The target is a methyltransferase type 11 domain-containing protein from Gammaproteobacteria.

Target sequence: MSLDTKNGIKVYTPLSLKLYDWWVLNLSNRYAWRCHTQKYLLPHFSNNIGENHLDIGVGTGFYPKKAADRIRQISFADLNRHSLSYAKKCLEPHKMRDCIQQDIFKPFPQRMENHFDSISLFYVLHCLPGTMTDKKAAIGNIVPILKNDGVLYGATILGNGVTHNAFGSKLMKIYNKKGIFNNYHDTMDGLESVLASFFEQVEIRLEGAVAIFRARGKKIG

The site is mostly helical. One stretch of the target contributes L15, S16, L19, Y20, W22, W23, L27, R30 and Y31, another contributes F167, K170, I174, Y175 and K178, and loops add residues such as K10, V11, T13 and I180.

The binder is an 84-residue minibinder that starts as: SLAKDILTDIIKFLSSLFPEYDEEEQLRNLRMLSEDDAKELLDYILFEPIDFDYGGGDEPDDEAIRRIVRDFFEFLRRLARRGQ

Here is the predicted structure of the unmutated complex.
């Protein structure tokens, strides 16, 4: 089994997945971004799960797998079909609803309007191309599928208005140069402004370089 | 130091996955390194052999990963001997 992006399809090996999860969730969070996965991110994911949940940018399925006892119904959205297939195998089939290959810069299927009680968006925004104005468009596609009393929540690595240590600054430079990140202009104020344009209630907490956010009270209009 | 803290966690993780590399022996080797050697070793393992972006390059398979891990611990051992 190997990783292959050339045909738009990646097949992950167990060893490569363990390295990827450990790198992102333990090494980078702890030492670069200074936001501990187990202390801050996992509780944030788990404590905001509603009855019918959507995880956008599911990756390896780490958060849904760890929060499985809190999940009643879950759907996945990701651009990478292999990530969807892999993450689906990490959960009991009776909990799985939809696995959607979705570009969040495009509208979600109309059948999903007002469908989800909670939507998680963990470590997606800093990877999206463009400025906060461009990223606002992605949030604008997500909001219609959230129920009126639902919650949109997540976390993102900020590139501006936060302190980065030497390790984080080096990773920021490399990842932005490679296009893995597009977050040099991402600020806490910018994120708050985008969320506040769609939601009445916006809470953002900063842990190291990571903005941990929760938004509810979807504006009707 | 930040480099040695990070390397400690890397060594513990890799030893848990590859038990042929004894954790205590490798941590003893790490303590022998100068700060500059620790930074060099960290740069080696974090930024040169493993590419997590999944973009257009050769992607490592399990055998390539095992070679990277072997080379990492060999480099650590060589640097520790230099510090003796």
């Amino acid at each position: 089994m190997s990783l292959d992006t050339k045909n738009g399809i990646k097949v992950y090996t167990p060893l490569s997945l363990k390295l990827y999860d450990w790198w992102v969730l333990n090494l980078s969070n702890r030492y670069a971004w200074r936001c501990h996965t187990q202390k801050y991110l996992l509780p944030h994911f788990s404590n905001n799960i509603g009855e019918n949940h959507l995880d956008i940018g599911v990756g390896t399925g780490f958060y849904p797998k760890k929060a499985a006892d809190r999940i009643r119904q879950i759907s996945f959205a990701d651009l990478n079909r292999h990530s969807l297939s892999y993450a689906k195998k990490c959960l009991e089939p009776h909990k799985m609803r939809d696995c959607i290959q979705q570009d969040i810069f495009k509208p979600f299927p109309q059948r999903m309007e007002n469908h989800f009680d909670s939507i998680s968006l963990f470590y997606v925004l800093h990877c999206l191309p463009g400025t906060m104005t461009d990223k606002k468009a992605a949030i604008g596609n997500i909001v219609p599928i959230l129920k009126n009393d639902g919650v949109l929540y997540g976390a993102t690595i900020l590139g501006n208005g936060v302190t980065h240590n030497a390790f984080g600054s080096k990773l920021m430079k490399i990842y932005n140069k490679k296009g893995i990140f597009n977050n040099y202009h991402d600020t806490m104020d910018g994120l708050e402004s985008v969320l506040a344009s769609f939601f009445e209630q916006v809470e953002i907490r900063l842990e190291g370089a990571v903005a941990i956010f929760r938004a509810r009270g979807k504006k009707i209009g | 130091s930040l480099a040695k803290d990070i390397l400690t966690d890397i060594i513990k993780f890799l030893s848990s996955l590859f038990p042929e590399y004894d954790e205590e022996e490798q941590l003893r080797n790490l303590r022998m390194l100068s700060e500059d050697d620790a930074k060099e070793l960290l740069d080696y393992i974090l930024f040169e052999p493993i590419d997590f972006d999944y973009g257009g390059g050769d992607e490592p398979d399990d055998e390539a990963i095992r070679r990277i891990v072997r080379d990492f611990f060999e480099f650590l051992r060589r640097l520790a001997r230099r510090g003796q």

Each variant is compared with the current lead, the best design up to that point. All structures and changes in binding described here are computed, not measured.

## Variant 1: D53L

What happens when D53L puts leucine in place of aspartate in the binder's third helix?

Result: The variant is predicted to bind far better. The starting design cannot be placed reliably on the target, whereas this one settles with L53 against target L19, Y20 and W23. Burying a charge among these largely nonpolar side chains would be costly, which probably explains leucine's advantage. D53L is carried forward as the current lead.

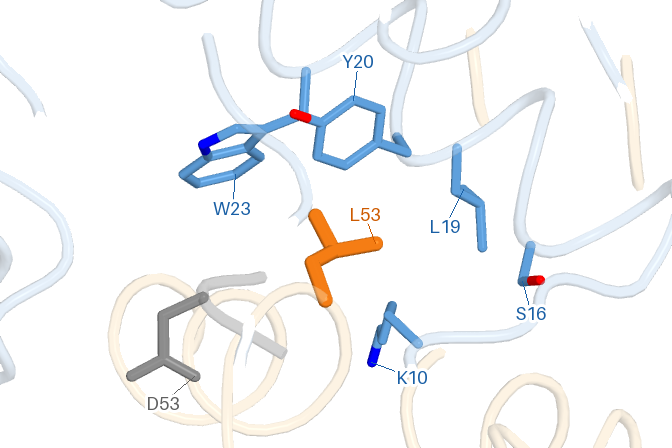
D53L with the old binder laid onto the new pose, showing the old side chain in gray, the new one in orange and target K10, S16, L19, Y20 and W23 in blue. The close-ups each come from a single predicted structure, whose polar contacts are dashed; the text follows the consensus of the predictions, so the two can differ.

## Variant 2: F13I

How does F13I, which trades an aromatic ring for a branched side chain in the binder's first helix, fare?

Result: It comes out far behind in the prediction. Binder F13 spans target L19 and W22, while isoleucine reaches only W22. Elsewhere, binder L2 gains target Y31, but binder P60 and D62 lose their packing against target V11 and T13. The ring's reach appears to matter.

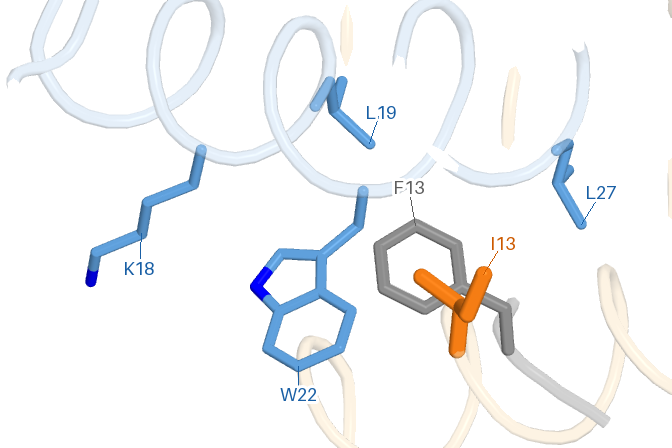
F13I beside target K18, L19, W22 and L27.

## Variant 3: I6W

What does the larger side chain of I6W do in the binder's first helix?

Result: This variant underperforms badly in silico. Binder I6 nestles among target L27, Y31 and F167, and with tryptophan there the binder has no dependable placement. The double ring is plausibly too big for the space, though there are no reliable new contacts to confirm that.

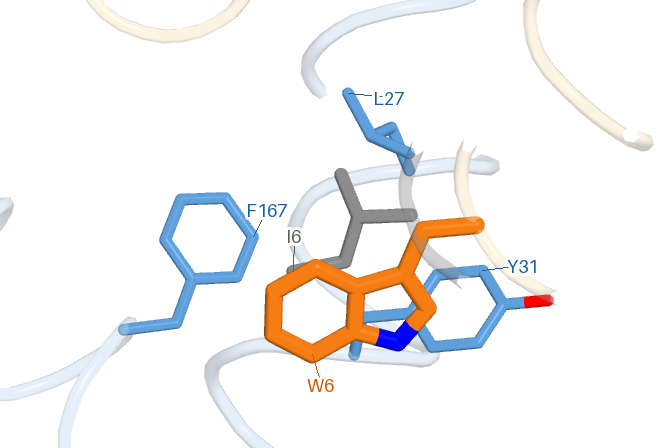
I6W with target L27, Y31 and F167.

## Variant 4: I10V

I10V trims one carbon from a side chain in the same binder helix, so how does the design respond?

Result: Predicted binding is about the same. Valine touches target W22 and L27 just as isoleucine does, suggesting that the extra carbon adds little. The current lead keeps I10.

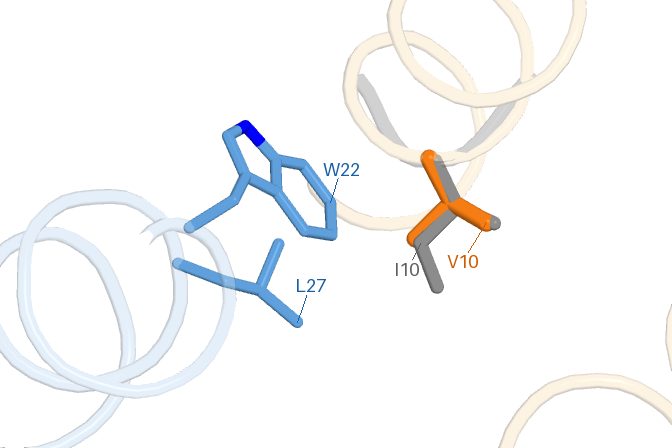
I10V next to target W22 and L27.

## Variant 5: I50L

What comes of I50L, which moves a side chain's branch point in the binder's third helix?

Result: The two designs finish roughly level in the prediction. Binder I50 lies against target W23, I174, Y175 and K178, and leucine keeps all but K178. Binder F47, P49 and P60 also lose contacts, at no evident cost. A similarly sized hydrophobic residue seems to serve, and I50 stays.

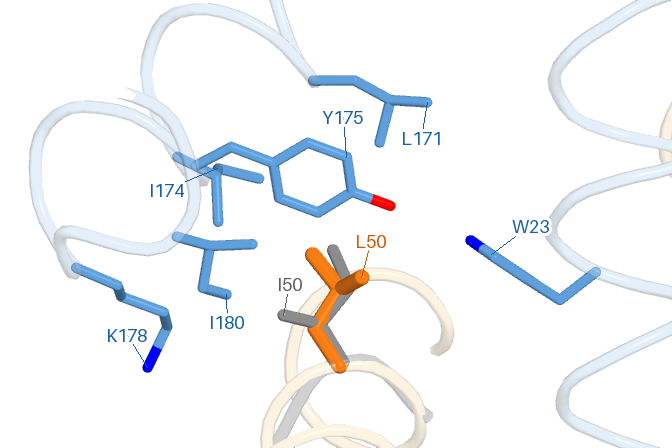
I50L among target W23, I174, Y175 and K178.

## Variant 6: D9M

How does swapping an acid for a nonpolar side chain, with D9M in the binder's first helix, turn out?

Result: The variant is predicted to bind far worse. Binder D9 forms a salt bridge with target R30 and a hydrogen bond to Y31. Methionine rests against target W22, N26, L27 and Y31 but makes neither polar interaction, and binder L53 and D62 lose packing with target W23 and T13. The added nonpolar contact apparently cannot replace a matched charge and hydrogen bond.

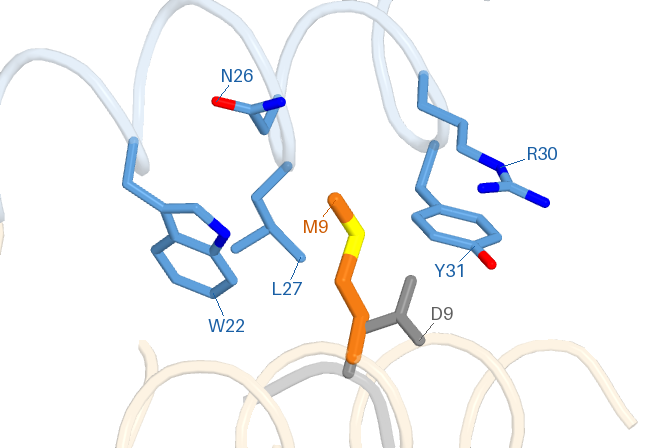
D9M with target W22, N26, L27, R30 and Y31.

## Variant 7: P60D

What is the effect of P60D, which places a negative charge in a binder loop?

Result: Performance in silico is essentially unchanged. Binder P60 touches target V11, while aspartate finds no lasting partner. Binder L53 gains a backbone hydrogen bond to target Y12, and binder D61 a salt bridge to target K10, without a net benefit. The mutation is not kept.

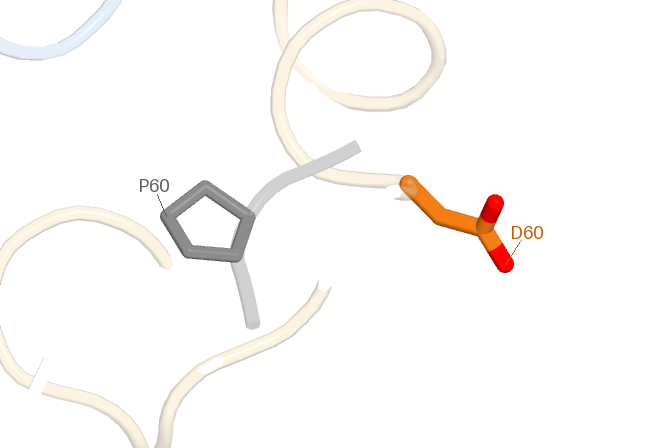
P60D with the old binder laid onto the new pose and no target residue near enough to draw.

## Variant 8: I50Q

Where does I50Q, which brings a polar amide to the binder's third helix, leave the design?

Result: It falls far behind the current lead in the prediction. Of isoleucine's target partners, W23, I174, Y175 and K178, glutamine retains only Y175, and binder D5 also slips off target Y31. Since leucine is tolerated, the likely problem is polarity in a hydrophobic patch.

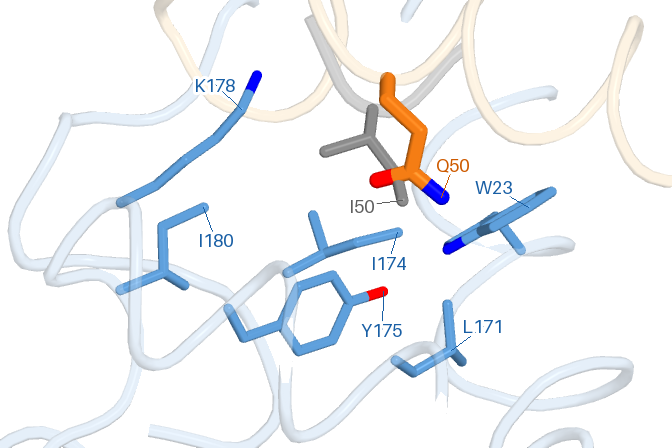
I50Q beside target W23, I174, Y175 and K178.

## Variant 9: L53F

How does an aromatic ring compare with leucine when L53F is made in the binder's third helix?

Result: It is predicted to bind worse. Phenylalanine keeps target L19, Y20 and W23, adds V11 and makes a backbone hydrogen bond with target K10. Binder Y54 gains a hydrogen bond to target Y20, while binder D5 and P60 lose target Y31 and V11. These contacts do not readily explain the drop, though the ring may fit less comfortably than leucine.

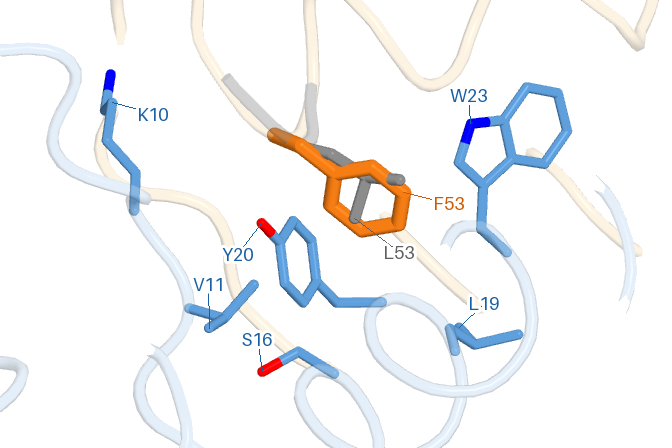
L53F with target K10, V11, L19, Y20 and W23.

## Variant 10: I50Y

What happens when I50Y sets a ring with a hydroxyl group into the binder's third helix?

Result: The variant underperforms in silico. Tyrosine contacts target W23, Y175 and I180 and hydrogen bonds to Y175, but gives up I174 and K178. Binder P49 and L53 also lose target W23 and Y20, so its bulk may be disturbing its neighbours.

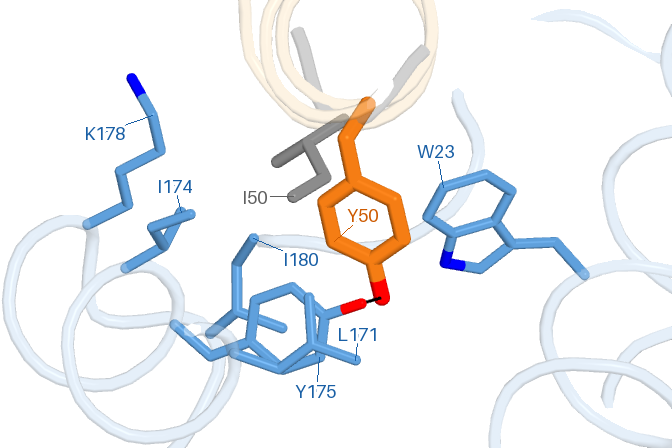
I50Y among target W23, I174, Y175, K178 and I180.

## Variant 11: P60G

What does P60G, from rigid proline to flexible glycine, do in the binder's loop?

Result: The prediction hardly moves. The contact with target V11 disappears, and glycine makes no steady replacement. Together with P60D, this suggests that the position contributes little. The current lead retains proline.

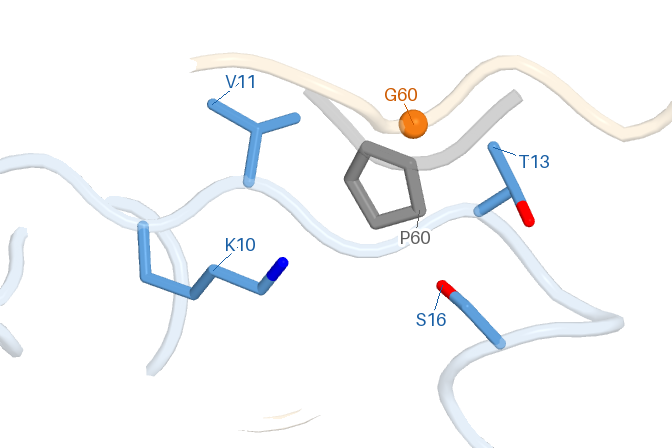
P60G near target K10, V11, T13 and S16.

## Variant 12: P49I

How does the design fare when P49I replaces proline with isoleucine in the binder's third helix?

Result: It comes out far ahead in the prediction. Both residues lean on target W23. Further along, binder D61 gains packing and a hydrogen bond with target S16, while binder P60 leaves target V11. Proline lacks the backbone NH used in helical hydrogen bonds, so isoleucine may steady the helix or fit W23 more snugly, though the contacts alone do not settle this. P49I joins D53L in the current lead.

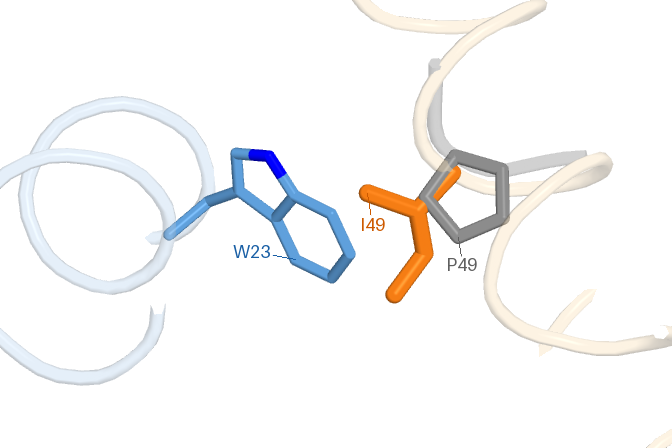
P49I beside target W23.

## Variant 13: D62E

What follows from D62E, which lengthens an acidic side chain in the binder's fourth helix?

Result: It roughly ties with the current lead in silico. Binder D62 hydrogen bonds to target T13 and sits against T13 and L15, whereas glutamate only grazes L15. Binder F13 and L17 pick up target K18, and binder F52 picks up V11, while binder Y54 and I65 lose target Y175 and L19. The gains and losses may cancel, and D62 stays.

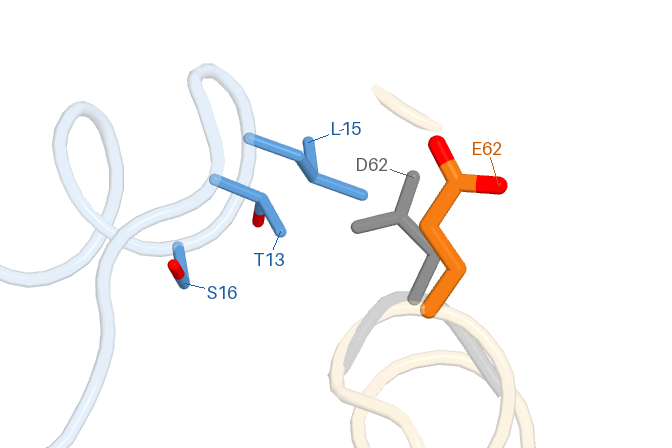
D62E with target T13, L15 and S16.

## Variant 14: I49Y

What does I49Y, an aromatic substitution in the binder's third helix, bring?

Result: This variant is predicted to bind far worse. Tyrosine keeps isoleucine's contact with target W23 and adds L19, but binder I50 loses W23, and binder F52 and L53 both lose L19. The large ring seems to crowd its neighbours off the target.

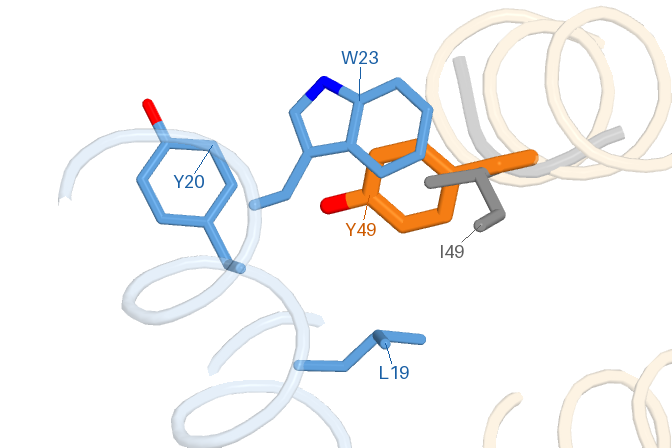
I49Y next to target L19, Y20 and W23.

## Variant 15: I10M

How does the unbranched side chain of I10M behave in the binder's first helix?

Result: It comes out about even in the prediction. Methionine holds on to target W22 but loses isoleucine's contact with L27. As with valine, a hydrophobic residue against W22 appears sufficient. The mutation is not carried forward.

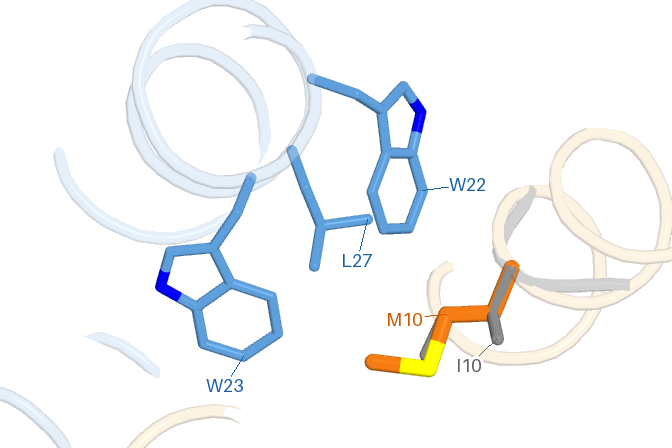
I10M with target W22, W23 and L27.

## What the target wants

The best design overall carries D53L and P49I. It is predicted to bind far better than the start, with a confidently modelled interface.

Final sequence: SLAKDILTDIIKFLSSLFPEYDEEEQLRNLRMLSEDDAKELLDYILFEIIDFLYGGGDEPDDEAIRRIVRDFFEFLRRLARRGQ

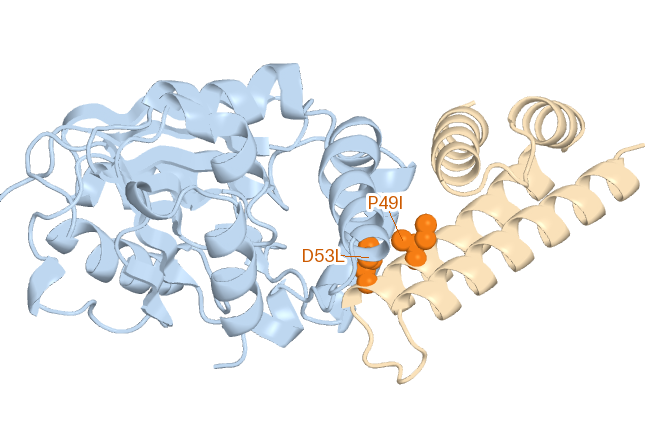
The whole final complex, with the target in pale blue, the binder in pale orange and the side chains from D53L and P49I as orange spheres.

The predictions favor medium-sized aliphatic side chains along the binder's third helix: isoleucine at 49 against target W23, isoleucine or leucine at 50 against target W23, I174 and Y175, and leucine at 53 against target L19, Y20 and W23. On the binder's first helix, they favor isoleucine at 6, phenylalanine at 13 to span target L19 and W22, and aspartate at 9 to pair with target R30 and Y31. Binder positions 10, 60 and 62 tolerate the substitutions tried.

The choices to avoid in the binder, by the same predictions, are proline at 49, a polar side chain at 50, an acid at 53, a shorter side chain at 13 and loss of the acid at 9. The aromatic residues tried at 6, 49, 50 and 53 all fall behind too, even where they touch more of the target, so matching the size of each space appears to matter as well as making it hydrophobic.